Antibody variants against the protein Q2FT37

The target is the protein with UniProt accession Q2FT37: MGHHLKRVVSPKSWGIPRKTDKFVTKTSPGPHNKNALPIVVWARDQMGIVRNMKEAKHVLREREIIVNGRPVRHPDMGIGIFDIVSIPKSGKHYRILRDKKGRHVTIPIDEDAASSRLVKITNKTIVKGGRIQLNLRDGSNVLTDKQYKSGDSIVLSLKEGQKNEIIDHFPFQPGNMAMIIGGKHSGVVGRIIEHIPVPGSLPNRVILKDESSGESFETIDEYVVMVGRESPAIDRWGIEE

The starting antibody Fv, with each chain numbered sequentially, is: VH: QVQLVQSGAEVKKPGASVKVSCKASGYTFTGAFMHWVRQAPGQGLEWVGWINPKSGGTWYAQKFQGRVTMTRDTSISTAYMELSRLRSDDTAVYYCAREYDFYRSYMDYWGRGTLVTVSS VL: QAVLTQPPSVSGAPGQRVTISCTGSSSNIGADYDVHWYQQLPGTAPKLLIYGNSNRPSGVPDRFSGSKSGTSASLAITGLQAEDEADYYCQSFDHSLSGYVFGGGTQLTVL

This is the structural model for those sequences.
């Protein structure tokens, strides 16, 4: 039915000219929110690696594009921040980030950096047998016997034979490094100073120090993604350059 | 017809920089990655890096990291490679080469090359 | 040393068959990356000869063929002609270097 939306109402985070085409591909329901970028918009409009929908469908049918370790088959599949996009036959790998204006940007990375992904734990559920299911910001889940908290980040392996193994953990706590993914301070990497729980339905507050400016600022916990302990875990978690 | 027209030969002293251009015609410039490959006199081919003219994204061989910068101007369909802190062993012919498609990554059309001579 | 190893030279008489090897490793050809071949005539830019291990672009005679097995690739030239005298390079991707790599080149002499 409505697999397309008028281009003028597309999210600004996609970084496409709004007034050049009448319609764009509508993102299918999925793990990223309304700011999710359809893979075809990424491939055709941001990367220029396919010219049209027919070519995009051919490339996807041939399993040439891998997102978070799985071949993408549908051109309306959404991608978003921290996703790993790989083109294995050419050895090209990318991480999706956002710039200071909230637009998706594509950062080339090497194969080693592309062998894992960072994901925020949004909540957890106790399942049958007393096991813990971690529900992740991207809508996926993993089972674990270890204790993790909402707001923590985990690093999941994308390697063959180790898929979805938790290989690192960044606790949401004072002293650890975080990246802000929304609001006024989007793209800032800073150190957690304090987490201020707020009773009721209002968002919890988080105070951070921007290590580059030395200034402290406040945001809500929804916008905070842990990216390290004493230092950020990867070279380019920010939106610089 | 696909053509890649490169800038003329350059003579530079050690420590200087050089910027080589590659003007593309006969295809949609932003629809294919551009590679740079060099060849020292009497030597083989050496990959320097690529640029995606659509996004401006780049990837450099480890040997050139920190010394090479690839840019483009899409309004004139031109790719650029700048190499800084030149040494005598940077003397080479520098080629631009078009990538056919992103998933096969072979270079189907090549420029004629630009000789860069670095002498003290 | 080149990441992909080719013999420095090969020779053959007109009409003969020659082969040019390209030996890689588990980080490139052995990781199932494609091998491409380029011909470079004296004083000219390289020209694509074989892509995707074995495919010929339009205009390349069928006496040129390529193959890949294990960690190695091979270019075969049958019916050798004088104009085949050139340098030949194999090319692949190396995931440990995160980059494209060429063989050291093979100078073909037609006797």
């Amino acid at each position: 039915m409505g697999h397309h939306l008028k281009r003028v109402v597309s999210p600004k985070s996609w970084g496409i000219p709004r007034k050049t085409d009448k319609f764009v591909t509508k993102t299918s329901p999925g793990p990223h929110n309304k700011n999710a970028l359809p893979i075809v918009v990424w491939a055709r409009d941001q990367m220029g690696i396919v010219r049209n929908m027919k070519e995009a469908k051919h490339v996807l049918r041939e399993r040439e594009i891998i997102v978070n370790g799985r071949p993408v088959r549908h051109p309306d599949m959404g991608i978003g921040i921290f996703d790993i996009v790989s083109i294995p036959k050419s050895g090209k790998h990318y991480r999706i980030l956002r710039d200071k204006k909230g637009r998706h940007v594509t950062i080339p990375i090497d194969e080693d950096a592309a062998s894992s992904r960072l994901v925020k734990i949004t909540n957890k559920t106790i399942v049958k047998g007393g096991r813990i299911q971690l529900n992740l910001r991207d809508g996926s889940n993993v089972l674990t016997d270890k204790q993790y908290k909402s707001g923590d980040s985990i690093v999941l392996s994308l390697k063959e034979g180790q898929k979805n193994e938790i290989i690192d953990h960044f606790p949401f706590q004072p002293g650890n490094m975080a990246m802000i993914i929304g609001g006024k301070h989007s793209g800032v990497v800073g150190r957690i100073i304090e987490h201020i729980p707020v009773p009721g339905s209002l968002p919890n507050r988080v105070i951070l120090k921007d290590e580059s400016s030395g200034e402290s600022f406040e945001t809500i916990d929804e916008y905070v993604v842990m990216v390290g302990r004493e230092s950020p875990a990867i070279d380019r978690w920010g939106i610089e350059e | 017809q696909v053509q890649l027209v490169q800038s003329g030969a350059e003579v530079k002293k050690p420590g200087a920089s050089v910027k080589v251009s590659c003007k593309a015609s006969g295809y949609t410039f932003t629809g294919a990655f551009m590679h740079w490959v060099r060849q020292a006199p009497g030597q083989g081919l050496e990959w320097v890096g690529w640029i995606n003219p659509k996004s401006g994204g780049t990837w450099y061989a480890q040997k050139f990291q920190g010394r090479v910068t690839m840019t483009r101007d899409t309004s004139i369909s031109t790719a650029y490679m700048e190499l800084s802190r030149l040494r005598s062993d940077d003397t080479a012919v520098y080629y631009c080469a078009r990538e056919y498609d992103f998933y096969r990554s072979y270079m189907d059309y090549w420029g004629r090359g630009t000789l860069v001579t670095v002498s003290s | 040393q080149a990441v992909l190893t080719q013999p420095p030279s090969v020779s053959g008489a007109p009409g003969q068959r020659v082969t040019i090897s390209c030996t890689g490793s588990s980080s490139n050809i052995g990781a199932d990356y494609d091998v491409h071949w380029y011909q470079q005539l004296p004083g000219t830019a390289p020209k694509l000869l074989i892509y995707g291990n074995s495919n010929r672009p339009s205009g390349v005679p069928d006496r040129f063929s390529g193959s890949k097995s294990g960690t190695s690739a091979s270019l075969a030239i049958t019916g050798l002609q004088a104009e085949d005298e050139a340098d030949y390079y194999c090319q692949s991707f190396d995931h440990s270097l995160s980059g494209y790599v060429f063989g050291g080149g093979t100078q073909l002499t037609v006797l």

All structures and binding changes here come from a model's predictions, and none has been measured.

We begin with heavy S105A, in CDR-H3, where the serine rests against target Ser90 and hydrogen-bonds to target Lys92. The mutation is predicted to be tolerated, with no real change, so the start remains the running best. Alanine keeps the Ser90 contact, and heavy Tyr103 gains a hydrogen bond to the backbone of target Ile49. The serine hydroxyl appears dispensable.

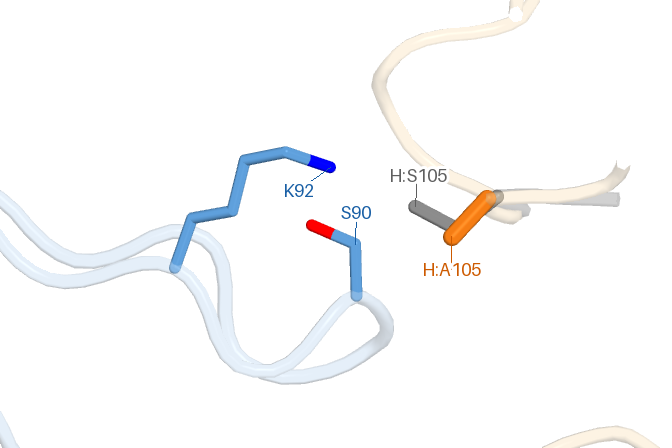
Heavy S105A beside target Ser90 and Lys92, with the old side chain gray, the new one orange and target residues blue. Only one of the repeated predictions is pictured each time, with dashes for its possible hydrogen bonds; a bond that most other predictions lack is treated as absent in the text.

Next comes heavy W50F, in CDR-H2, where the tryptophan lies against target Lys92 and Pro108. Predicted affinity is about the same, and we keep tryptophan. The smaller ring holds on to Lys92 but loses Pro108. New contacts elsewhere, including hydrogen bonds from the heavy backbone to target Arg51, may compensate.

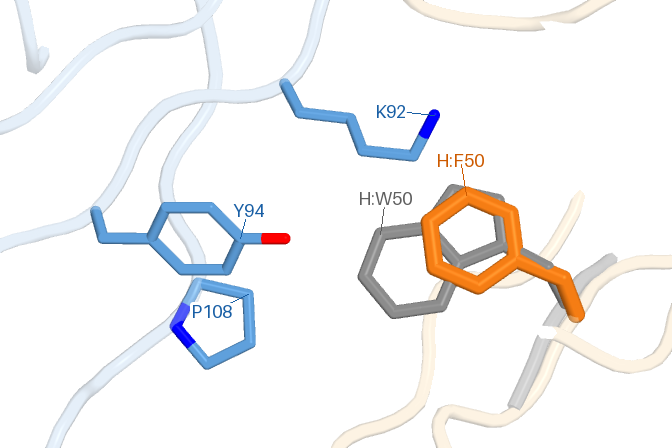
Heavy W50F with target Lys92, Tyr94 and Pro108.

Heavy S105D returns to the serine beside target Ser90 and Lys92. The result is a large predicted loss. Aspartate touches Ser90 but forms no salt bridge with Lys92. Heavy Phe102 loses its backbone hydrogen bond to Ser90, and heavy Tyr103 leaves target Glu64. A larger, charged side chain probably disturbs how the loop sits.

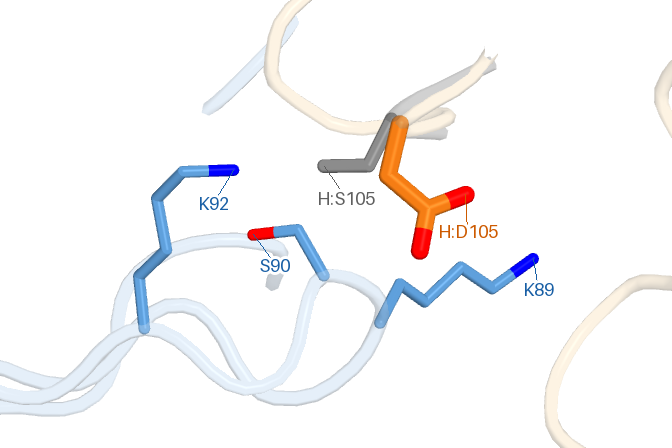
Heavy S105D with target Lys89, Ser90 and Lys92.

Heavy S105G removes that same side chain, along with its bond to target Lys92. Predicted affinity is slightly higher, and this becomes the running best. Glycine only grazes target Ser90, while heavy Tyr100 gains a hydrogen bond to target Arg51. Perhaps the extra room or flexibility helps the loop settle.

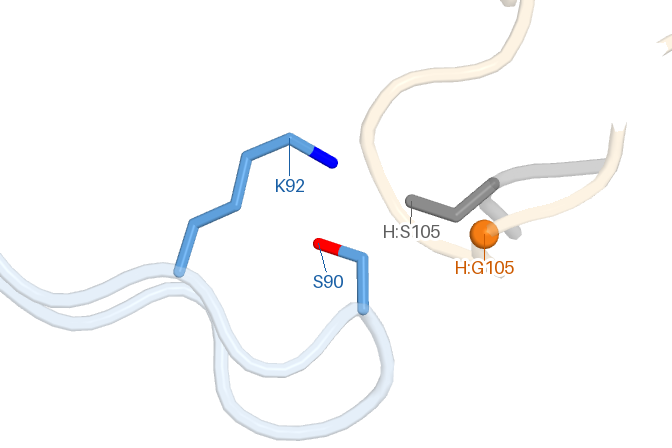
Heavy S105G with target Ser90 and Lys92.

Now take heavy T30S+W59I. Thr30 just brushes target Gly48, whereas Trp59 covers target Pro108, Ile109 and Asp110. The pair is predicted to be very damaging. Ser30 has no lasting contact, Ile59 misses Asp110, and heavy Asn52 loses its hydrogen bond to the backbone of target Met47. Replacing a flat ring with a branched chain may unsettle CDR-H2, though we cannot separate the two mutations.

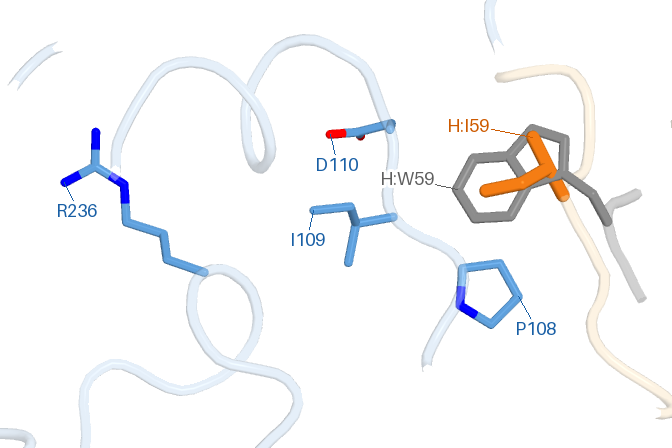
Heavy W59I with target Pro108, Ile109, Asp110 and Arg236.

Heavy F102Y adds a hydroxyl to a CDR-H3 residue that sits against target Gly48 and Ile49 and bonds through its backbone to target Ser90. Predicted affinity is far lower, and phenylalanine stays. The model cannot place this antibody reliably, so we have no new contacts to interpret. Plausibly, the site offers the hydroxyl neither room nor a polar partner.

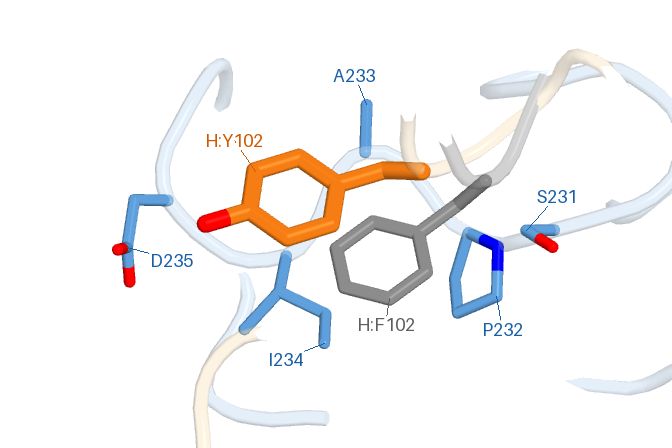
Heavy F102Y, with the previous binder overlaid on the mutant's pose, and target Ser231 through Asp235.

The next mutant is heavy F33Y + light F93Y + light H95R. Heavy Phe33 touches target Ile49 and Lys92, while in CDR-L3, Phe93 meets target Gly91 and His95 meets target Glu111. Together they give a predicted gain, and all three enter the running best. Heavy Tyr33 gives up Ile49, keeps Lys92 and hydrogen-bonds to target Tyr94. Light Tyr93 bonds to Glu111 and the Gly91 backbone, light Arg95 stays against Glu111, and light Ser98 now engages target Asp110 and the Glu111 backbone. These hydroxyls probably suit their sites because they find partners, but no single mutation can take the credit.

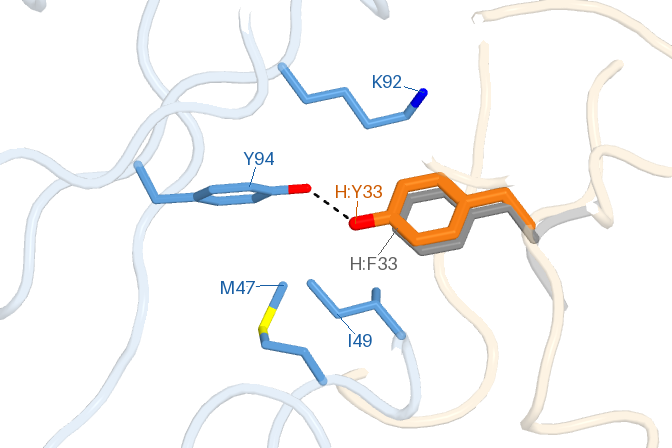
Heavy F33Y with target Met47, Ile49, Lys92 and Tyr94.

Heavy W59Y+R104D changes the ring over target Pro108 to Asp110, along with a CDR-H3 arginine that now forms a salt bridge with target Glu64. We get a large predicted loss. The binding arrangement becomes uncertain. Putting aspartate opposite glutamate would turn attraction into repulsion, a likely cause, although the tyrosine's share is unknown.

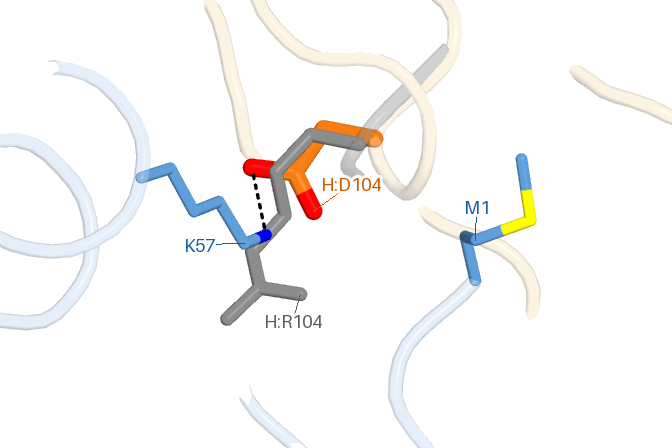
Heavy R104D, with the previous binder overlaid on the mutant's pose, and target Met1 and Lys57.

Heavy W59M+E99Y+R104N alters those same two positions and also Glu99, the salt-bridge partner of target Lys92. This combination is predicted to be severely damaging. No dependable structure emerges. Removing the charges behind both salt bridges could explain it, and losing the ring at heavy position 59 may contribute.

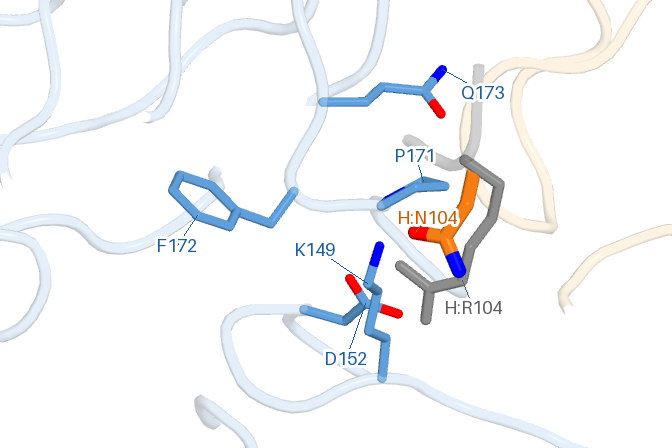
Heavy R104N, with the previous binder overlaid on the mutant's pose, and target Lys149, Asp152 and Pro171 through Gln173.

Heavy R104A changes only the arginine that pairs with target Glu64. Predicted affinity is much lower, so the running best stands. Again the antibody's placement is unclear, but here one mutation suffices. That suggests the salt bridge is an anchor, and losing this arginine could account for the two preceding results as well.

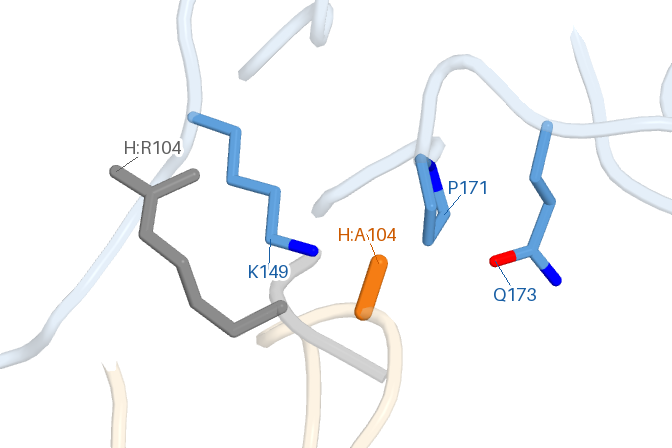
Heavy R104A, with the previous binder overlaid on the mutant's pose, and target Lys149, Pro171 and Gln173.

Consider heavy Y33F + light Y93F + light Y100R. The first two tyrosines hydrogen-bond to target Tyr94, Gly91 and Glu111, and light Tyr100 bonds to target Lys92 and the Ser90 backbone. The predicted loss is large. The model offers no trustworthy contacts. Since earlier designs accommodate both phenylalanines, suspicion falls on light Arg100, which would bring positive charge close to Lys92, but it is not tested alone.

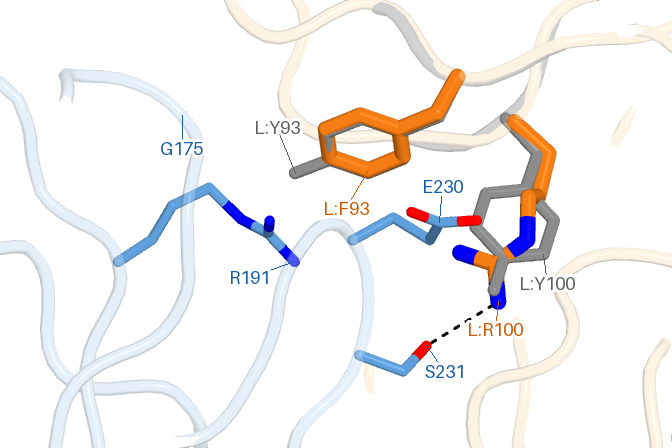
Light Y93F+Y100R, with the previous binder overlaid on the mutant's pose, and target Gly175, Arg191, Glu230 and Ser231.

We turn to heavy A32Y+W59F+Y103W. Ala32 has no consistent contact, and Trp59 covers target Pro108 to Asp110. Tyr103 lies against target Val59, Glu64 and Ile87 and bonds to the backbone of target Ile49. The set is predicted to be advantageous and becomes the running best. Heavy Tyr32 only skims target Arg51, which heavy Tyr100 releases, and heavy Phe59 preserves the tryptophan's contacts. Heavy Trp103 extends its packing to target Ile49, Val50 and Ile65, and trades the old hydrogen bond for one between its backbone and that of target Ser90. Fuller coverage of this largely hydrophobic patch is the likeliest explanation, though the mutations arrive together.

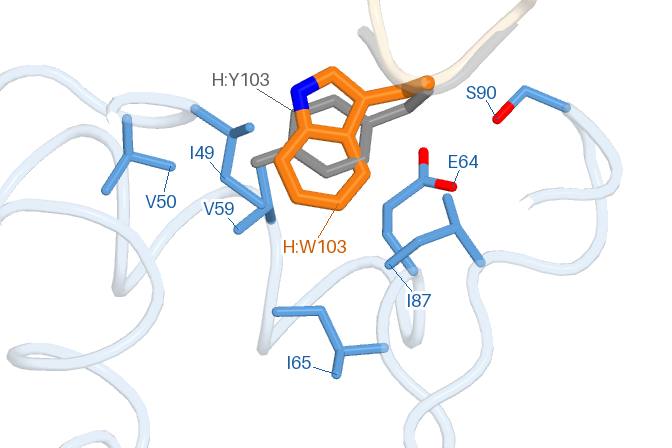
Heavy Y103W with target Ile49, Val50, Val59, Glu64, Ile65, Ile87 and Ser90.

Heavy G57F puts a ring into CDR-H2, where glycine scarcely reaches target Pro108. There is a slight predicted loss, and we keep glycine. Phenylalanine contacts target Met47, Thr106 and Pro108, while heavy Lys54 shifts from Met47 to neighbouring target residues. The added contacts do not explain the result; the loop may simply prefer glycine's backbone freedom.

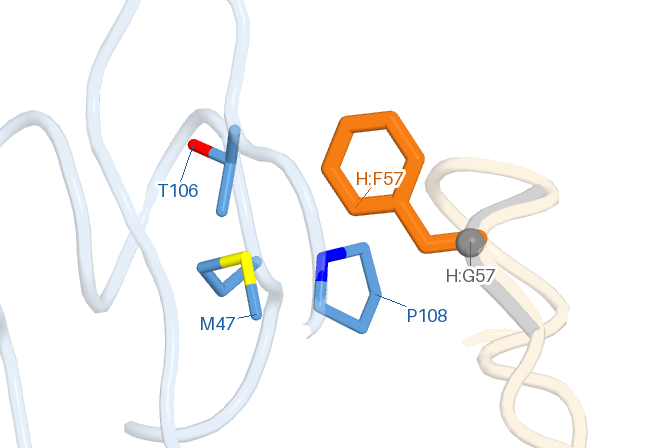
Heavy G57F with target Met47, Thr106 and Pro108.

Now we have heavy N52V + heavy E99T + light S98N. Asn52 bonds to the backbone of target Met47, Glu99 pairs with target Lys92, and Ser98 lies against target Asp110 and Glu111, bonding to the latter's backbone. Predicted affinity is far lower, and none of these is kept. The modelled complex is too uncertain to read. Losing the Lys92 salt bridge is a plausible cause, but any of the three mutations could contribute.

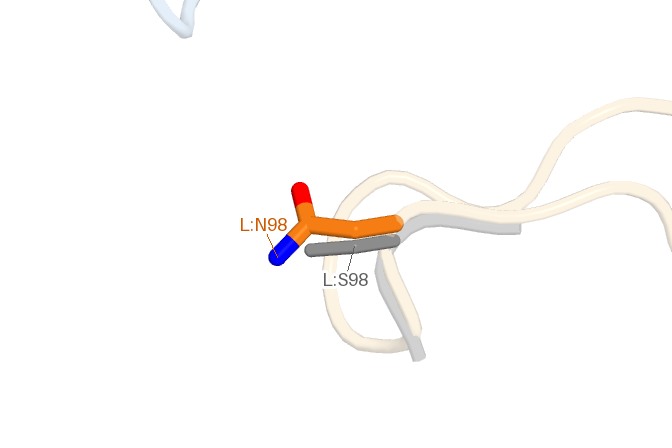
Light S98N, with the previous binder overlaid on the mutant's pose and no target residue near enough to draw.

The best design overall carries heavy A32Y+F33Y+W59F+Y103W+S105G and light F93Y+H95R. It shows a large predicted gain over the start, with a confidently modelled interface. Its sequence is: VH: QVQLVQSGAEVKKPGASVKVSCKASGYTFTGYYMHWVRQAPGQGLEWVGWINPKSGGTFYAQKFQGRVTMTRDTSISTAYMELSRLRSDDTAVYYCAREYDFWRGYMDYWGRGTLVTVSS VL: QAVLTQPPSVSGAPGQRVTISCTGSSSNIGADYDVHWYQQLPGTAPKLLIYGNSNRPSGVPDRFSGSKSGTSASLAITGLQAEDEADYYCQSYDRSLSGYVFGGGTQLTVL

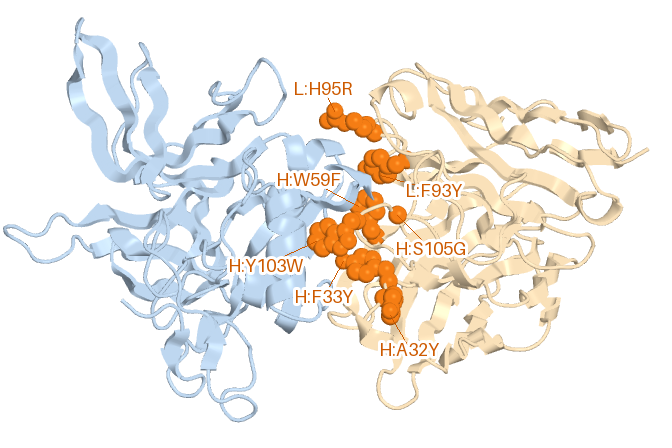
The whole final complex, with the target pale blue, the binder pale orange and side chains that differ from the start as orange spheres.

So what does this target want? The predictions favor a CDR-H3 that lays aromatic rings, heavy Phe102 and Trp103, on the hydrophobic patch around target Ile49 and Ile87. Beside them they favor heavy Arg104 facing target Glu64, and a tiny, uncharged residue at heavy position 105, with glycine slightly ahead.

Around target Lys92, the favored design supplies an acid, heavy Glu99, and a hydrogen-bonding ring, light Tyr100. Heavy Tyr33 and light Tyr93 offer hydroxyls to target Tyr94 and Glu111, with light Arg95 adding a salt bridge to the latter. Small polar residues, heavy Asn52 and light Ser98, bond to the target backbone, and a ring at heavy position 59 covers target Pro108 to Asp110. These preferences rest on combined mutations, so they are less certain individually. At heavy position 50, tryptophan and phenylalanine fare alike.

On the heavy chain, the predictions argue against a hydroxyl on Phe102, aspartate at 105, removal of Arg104 and, more mildly, a bulky ring at 57. They also disfavor every tested combination that replaces heavy Glu99 or light Tyr100.